How does a small protein hold on to a surface that mixes oily side chains with charged ones? The target here, a STAS domain-containing protein from Actinomycetes, presents helices and strands in which leucines and valines lie among arginines and aspartates. A partner has to cover nonpolar surface without stranding charges away from water.

Target sequence: MGLAGARGVVRLVNTSGRGVLCLAGDVTEQVVAEFHTDHGREPHPVDAVDAGSVTAPSPAALDLVLDHLDAAARQGRVITVRRSPAVVRLLATARRT

Starting minibinder, 63 residues long: SVFVGGEMELRQSPPELLAGLEQQLAELRALDLARFSPRDRREIERDIRTTEMFIARIRERAA

A model of the two together, with the target as the first chain:
């Protein structure tokens, strides 16, 4: 069963020639290596990185995200990176008296 | 950069990203964890560790 161990995933979601780099779960070195096998090592032209469902990044997952951000910066593009909604809610809660 | 709805709009350079993450880390560390349930405390602590890993990795790549 693919739910045990919270193994992560990295996918490119592409519907119009540009995509979203989606990461979720426990994104290990092996998960990133599988992504590179499927899509190559060169950063893809994406409009966003959605990491809101990541539970544990690895150094390889961080490199993957940073490589895509660096490529977008060289092209003068703005990329939106999403973080966990749970932490956003906790920060908002802490601001209440 | 503006933090809205839990999203971070990146300023397109490692120094700008690093500055945003350091500010975020400072906000998390300022939280009074005694005010939170054990479950919420674990979430905050996980996000602190994740943010620290991002900062460390950005610095390693810039070195």
């Amino acid at each position: 069963m693919g739910l045990a161990g919270a193994r992560g995933v990295v996918r490119l979601v592409n519907t119009s020639g540009r995509g979203v780099l989606c990461l979720a779960g426990d994104v290990t070195e092996q998960v990133v290596a599988e992504f590179h096998t499927d899509h190559g090592r060169e950063p893809h032209p994406v409009d966003a990185v959605d990491a809101g469902s990541v539970t544990a990044p690895s150094p390889a997952a961080l490199d993957l995200v940073l490589d895509h951000l660096d490529a977008a910066a060289r092209q003068g593009r703005v990329i939106t990176v999403r973080r966990s909604p749970a932490v956003v809610r906790l920060l908002a809660t802490a601001r209440r008296t | 950069s503006v933090f809205v709805g839990g999203e971070m709009e990146l300023r397109q350079s490692p120094p700008e990203l690093l500055a945003g993450l350091e500010q975020q880390l400072a906000e998390l560390r300022a939280l009074d964890l005694a005010r939170f349930s054990p479950r919420d405390r674990r979430e905050i602590e996980r996000d602190i560790r994740t943010t620290e890993m991002f900062i460390a990795r950005i610095r390693e790549r810039a070195a």

All structures and outcomes below are computed, and they describe how good an interface is predicted to be, with no experiment behind them. Each round makes one replacement in the binder and compares the variant with the reference, the best design so far. The first reference is the starting design, which cannot be placed on the target with confidence.

Round 1. What does Arg61His, in the binder's second helix, do?

Result: Predicted affinity falls. Histidine is shorter than arginine and usually uncharged, but neither version has a dependable pose, so no contact can be blamed. The starting design remains the reference.

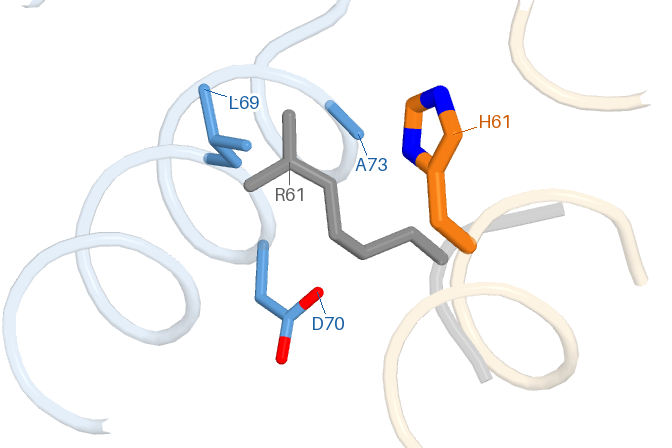
Arg61His near target Leu69, Asp70 and Ala73, with the old binder laid onto the new pose, the old side chain gray, the new one orange and target residues blue. Only one of the repeated predictions is pictured each time, with dashes for its possible hydrogen bonds; the text follows the consensus of the predictions, so the two can differ.

Round 2. How does Gln12Ile, in the loop after the binder's strand, fare?

Result: Predicted affinity is essentially unchanged. Trading a polar amide for a branched hydrocarbon leaves the binder's placement as uncertain as before, and Gln12 stays.

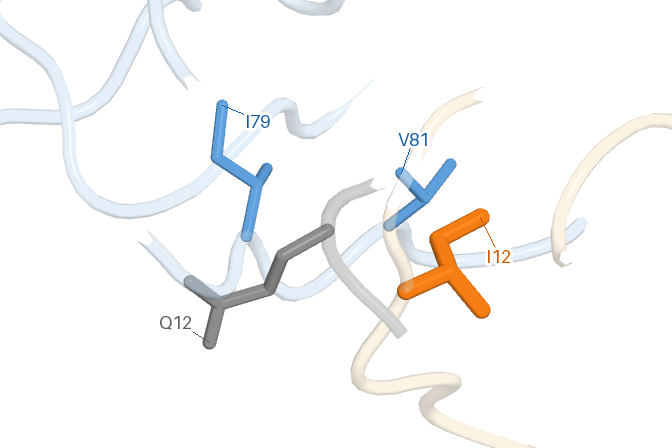
Gln12Ile with target Ile79 and Val81, the old binder overlaid on the new pose.

Round 3. What follows from reversing a charge with Arg61Glu?

Result: The modelled interface deteriorates. This helix position may prefer a positive side chain to a negative one, although without a reliable pose that is only an inference. The replacement is dropped.

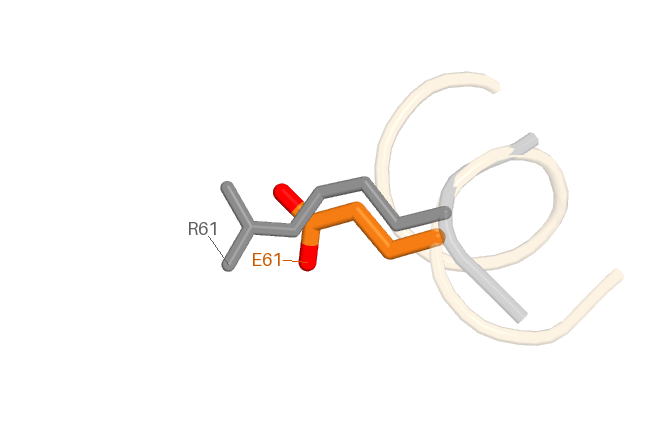
Arg61Glu, with the old binder overlaid on the new pose and no target residue near enough to draw.

Round 4. What about a nonpolar residue there, Arg61Ile?

Result: Predicted affinity decreases, so arginine stays. Isoleucine gives up both charge and reach, and the pose remains too uncertain to tell whether either loss matters.

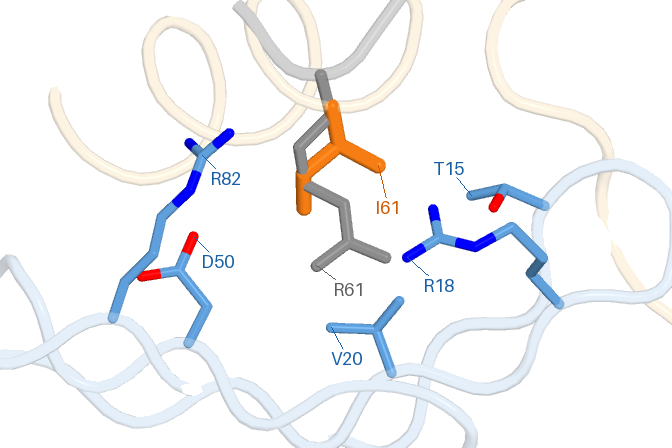
Arg61Ile with target Thr15, Arg18, Val20, Asp50 and Arg82, the old binder overlaid on the new pose.

Round 5. What is the effect of Glu7Tyr, in the binder's strand?

Result: The modelled interface is about as good as before. An aromatic ring takes the place of a carboxylate without settling the binder on the target, and the reference keeps Glu7.

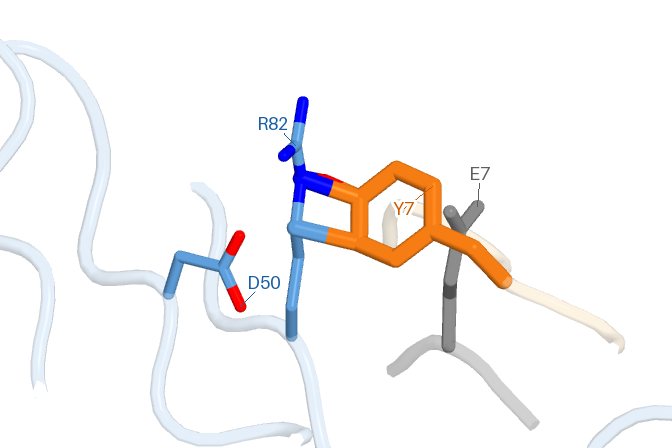
Glu7Tyr with target Asp50 and Arg82, the old binder overlaid on the new pose.

Round 6. How does Arg61Tyr compare with the reference?

Result: Predicted affinity falls. Tyrosine is large and can donate a hydrogen bond, but it has no positive charge. There are no trustworthy contacts to interpret, and the variant is set aside.

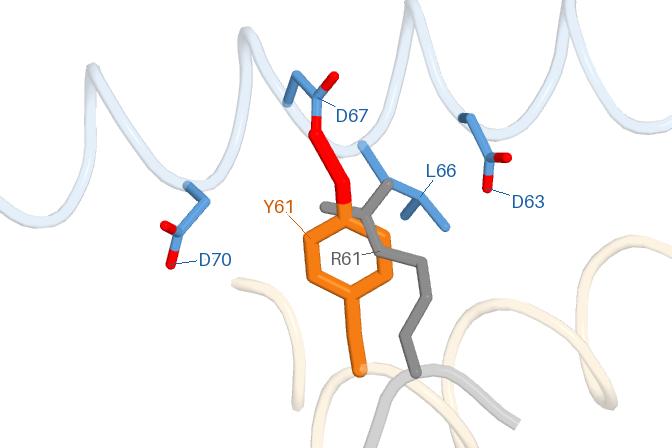
Arg61Tyr with target Asp63, Leu66, Asp67 and Asp70.

Round 7. What happens with Arg61Met?

Result: The modelled interface deteriorates, and the pose is still unresolved. Methionine retains much of arginine's length and flexibility, yet it loses ground as histidine, glutamate, isoleucine and tyrosine do. This suggests that the charged tip matters, and Arg61 is kept.

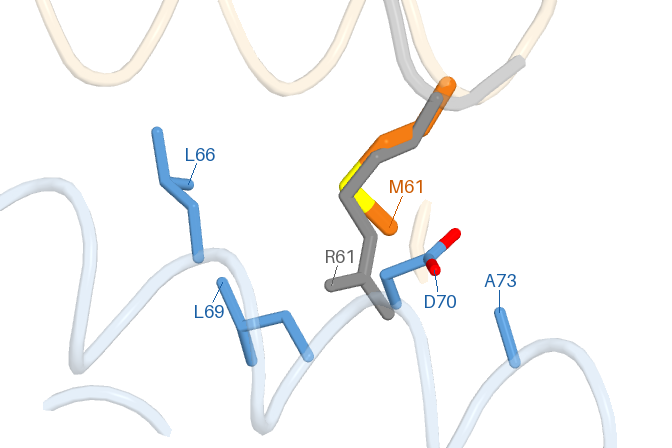
Arg61Met with target Leu66, Leu69, Asp70 and Ala73, the old binder overlaid on the new pose.

Round 8. What does Arg46Trp, earlier in the second helix, bring?

Result: Predicted affinity decreases, and the reference stands. A flexible cation becomes a bulky, rigid ring system, but with neither design reliably placed, contacts offer no explanation.

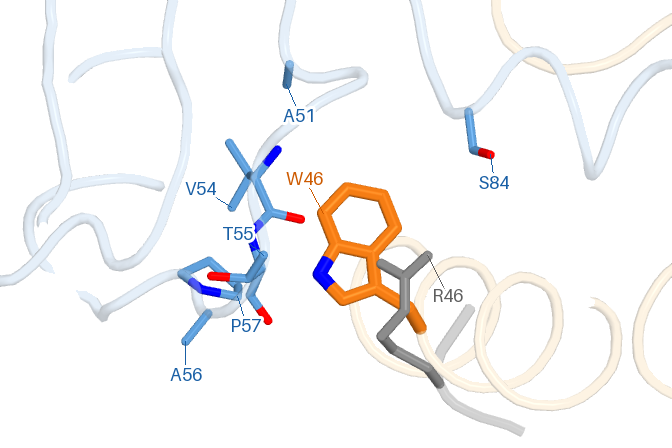
Arg46Trp with target Ala51, Val54, Thr55, Ala56, Pro57 and Ser84.

Round 9. How does the design respond to Arg57Met, in the same helix?

Result: The modelled interface deteriorates. Binder position 57 lies one turn from Arg61, so positive charge may be useful along this face, though the uncertain pose cannot confirm it. Arg57 remains.

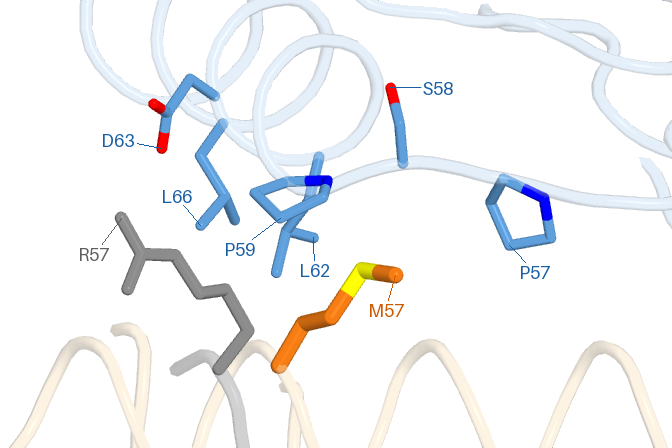
Arg57Met with target Pro57, Ser58, Pro59, Leu62, Asp63 and Leu66.

Round 10. What comes of Ser13Pro, in the loop before the binder's first helix?

Result: Predicted affinity rises sharply. The binder now adopts a confident pose, in which Pro13 only grazes target Asp70. So light a contact hardly explains so large a gain. Proline restricts backbone rotation, and it plausibly holds the strand and helix in an arrangement that fits the target. This variant becomes the reference.

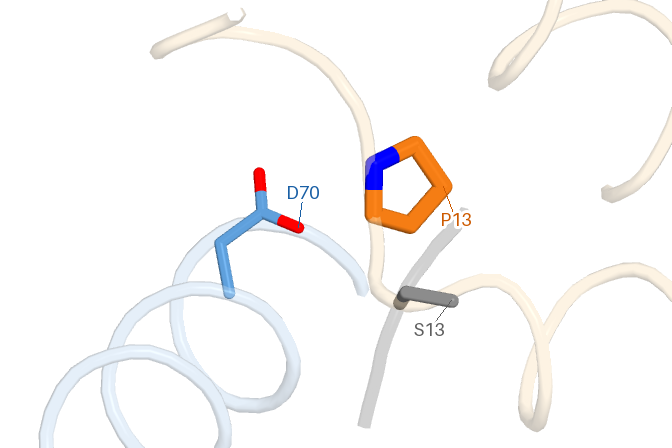
Ser13Pro with target Asp70.

Round 11. What does Glu9Thr, in the binder's strand, do?

Result: The modelled interface improves. Glu9 has no consistent partner, whereas Thr9 brushes target Val78, Ile79 and Thr80, and the pose shifts. Binder Phe3 now rests against target Arg83, binder Gly6 forms a backbone-to-backbone hydrogen bond with that same residue, and binder Glu7 lies against target Arg82. In exchange, binder Pro14 and Leu17 leave target Ala73 and Leu69 respectively, and binder Gln24 loses a backbone hydrogen bond to target Arg83.

Threonine branches close to the backbone and favors extended conformations, so the gain may come from better pairing with the target's strand more than from its own faint contacts. Thr9 joins Pro13 in the reference.

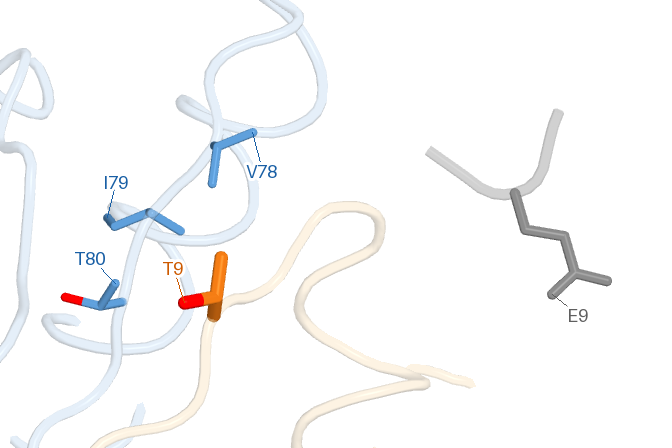
Glu9Thr with target Val78, Ile79 and Thr80, the old binder overlaid on the new pose.

Round 12. How does Arg46Phe, in the second helix, fare?

Result: Predicted affinity falls steeply. Arg46 lies against target Thr55, and phenylalanine extends that contact to Val54 and Pro57, while binder Phe54 gains target Leu66. Elsewhere, however, binder Glu7 stops packing against target Arg82, and binder Pro13 loses the contacts with target Leu69 and Ala73 that it has in the reference. Local packing seems to come at the expense of the strand and loop. Both aromatics tried here do worse than arginine, which stays.

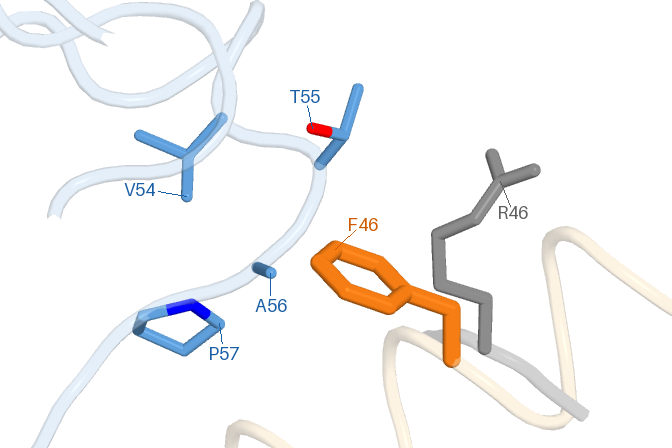
Arg46Phe with target Val54, Thr55, Ala56 and Pro57.

Round 13. What about Thr50Leu, one turn further along?

Result: Predicted affinity decreases. Thr50 just reaches target Pro57, while leucine nestles against both Val54 and Pro57. Binder Arg46 also gains a hydrogen bond to the backbone of target Gly52, and binder Phe54 meets target Leu66. But binder Phe3 and Gly6 lose their packing and hydrogen bond with target Arg83, and the salt bridge from binder Glu7 to target Arg82 breaks. The losses along the target's strand apparently outweigh the gains, and Thr50 is retained.

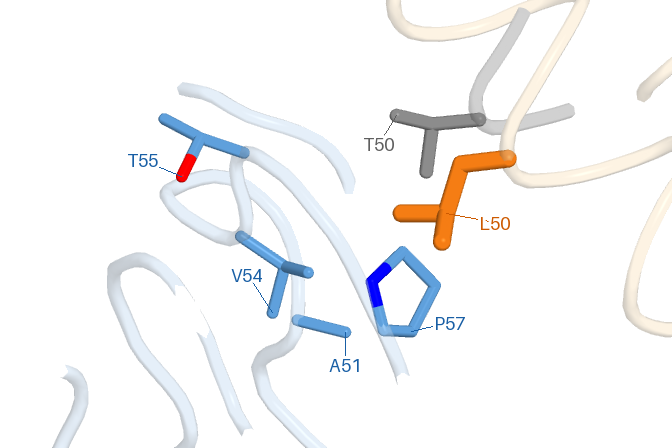
Thr50Leu with target Ala51, Val54, Thr55 and Pro57.

Round 14. What is the effect of Asp40Tyr, near the start of the second helix?

Result: The modelled interface deteriorates badly. Asp40 forms a salt bridge with target Arg89 and sits against Leu90, whereas the tyrosine variant cannot be confidently placed. A large neutral ring cannot supply that charge pair, which is a likely cause. The reference is unchanged.

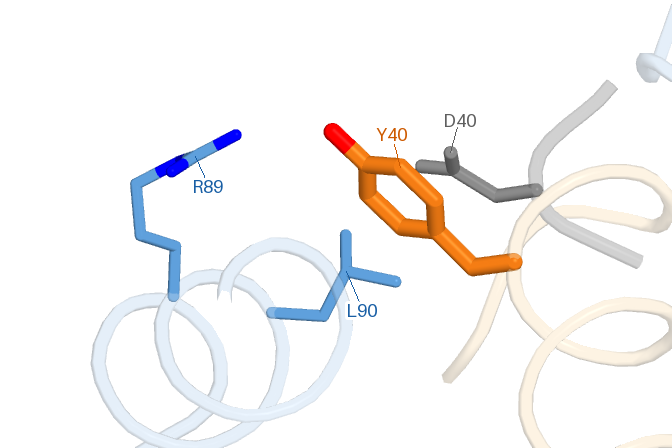
Asp40Tyr with target Arg89 and Leu90.

Round 15. What happens with Glu27Trp, in the first helix?

Result: There is a large fall in predicted affinity. Glu27 makes salt bridges with target Arg83 and Arg95 and leans on Leu91. With tryptophan, the binder no longer has a well-defined pose. The ring might suit the leucine, but it leaves the arginines without this negative partner, which probably matters more. Glu27 stays.

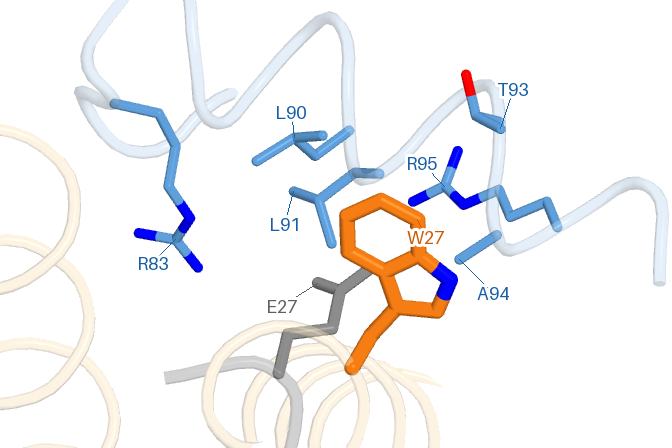
Glu27Trp with target Arg83, Leu90, Leu91, Thr93, Ala94 and Arg95.

Round 16. What follows from Phe3Trp, in the binder's N-terminal loop?

Result: Predicted affinity increases. Both rings lie against target Arg83, and in the variant binder Thr50 also settles onto target Pro57. Tryptophan's broader, more electron-rich face is generally a good partner for arginine, so it may strengthen an existing contact. Trp3 is carried forward with Thr9 and Pro13.

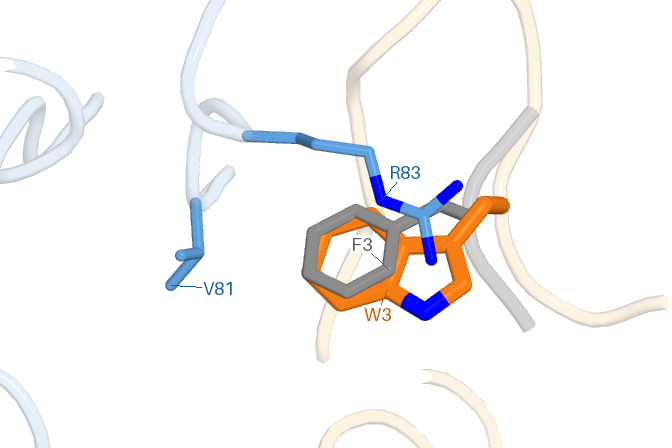
Phe3Trp with target Val81 and Arg83.

Round 17. How does Arg11Lys, just past the binder's strand, compare?

Result: Predicted affinity holds roughly level. Arginine packs against target Val78 and lysine merely skims it, so the closeness of this contact seems to count for little, at least when the charge is preserved. The reference keeps Arg11.

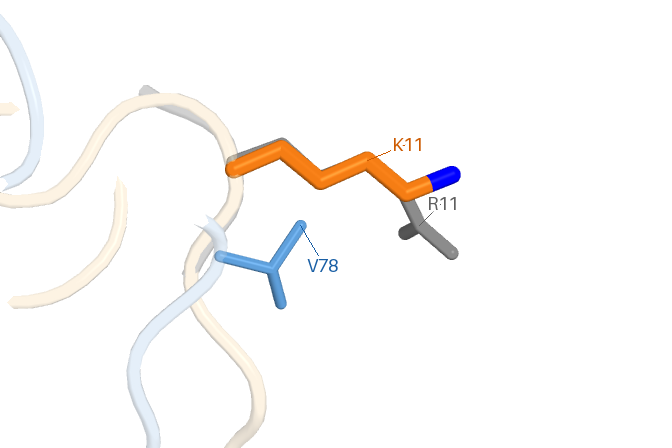
Arg11Lys with target Val78.

Round 18. What does Met53Phe, in the second helix, do?

Result: Predicted affinity decreases greatly. Met53 fits against target Pro57 and Leu62, but with phenylalanine the binder's placement becomes unreliable. Both side chains are nonpolar, which points to shape: methionine can bend into a space that a rigid ring may not fit. The replacement is discarded.

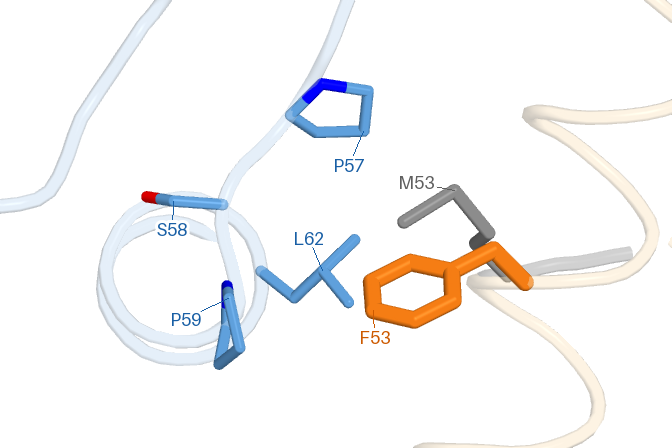
Met53Phe with target Pro57, Ser58, Pro59 and Leu62, the variant overlaid on the earlier design's pose.

Round 19. What comes of Phe54Tyr, at the neighboring position?

Result: The modelled interface deteriorates severely. Phe54 contacts target Leu62 and Val65, while tyrosine keeps only Leu62 and the pose shifts. Binder Glu7 and Leu10 lose their packing against target Arg82 and Leu69 respectively, and binder Glu27 loses its salt bridge to target Arg83. The added hydroxyl is probably hard to accommodate among nonpolar side chains. Phe54 is kept.

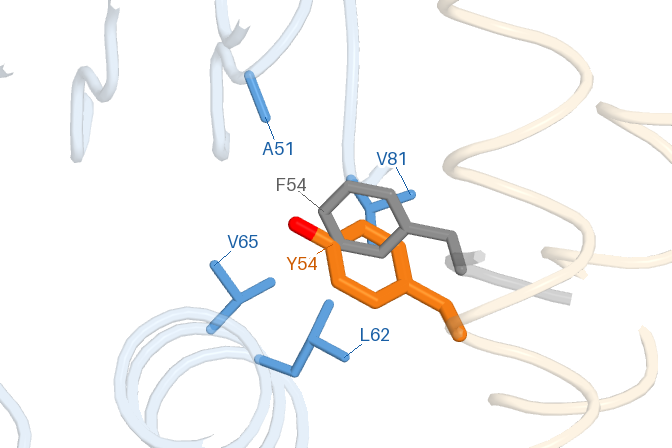
Phe54Tyr with target Ala51, Leu62, Val65 and Val81.

The best design overall is the reference from round 16, carrying Phe3Trp, Glu9Thr and Ser13Pro. Its interface is confidently modelled, and its predicted affinity is far above that of the start.

Final sequence: SVWVGGEMTLRQPPPELLAGLEQQLAELRALDLARFSPRDRREIERDIRTTEMFIARIRERAA

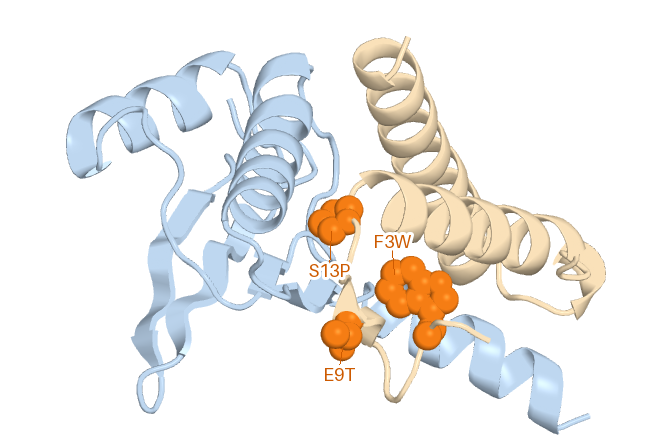
The whole final complex, with the target pale blue, the binder pale orange and the side chains that differ from the start shown as orange spheres.

Against this target, the predictions favor a binder that pairs a strand with the target's own. Binder Gly6, Met8 and Leu10 make backbone hydrogen bonds with target Arg83, Val81 and Ile79 respectively, and binder Glu7 adds a salt bridge to target Arg82. Around this pairing, the preferred binder residues are a broad aromatic at position 3, a strand-forming threonine at 9 and a proline at 13, which rests on target Leu69, Ala73 and Ile79.

On the helices, the models favor closely fitted nonpolar side chains bordered by complementary charges. Flexible Met53 and hydroxyl-free Phe54 of the binder together cover target Pro57, Leu62 and Val65. Binder Leu28, Leu31, Phe36 and Ile44, none of them varied here, cover the patch around target Val87, Leu90 and Leu91. Acidic side chains suit binder position 27, facing target Arg83 and Arg95, and position 40, facing target Arg89. Arginine suits binder position 57, which pairs with target Asp63, and position 61, which pairs with target Asp63, Asp67 and Asp70. These salt bridges in the final model may explain the early losses at both positions.

The predictions disfavor removing those helix charges, putting a rigid ring at binder position 53 or adding a hydroxyl at 54. They also disfavor an aromatic at 46 or a leucine at 50: in the confidently placed variants, extra packing there comes with lost contacts along the target's strand.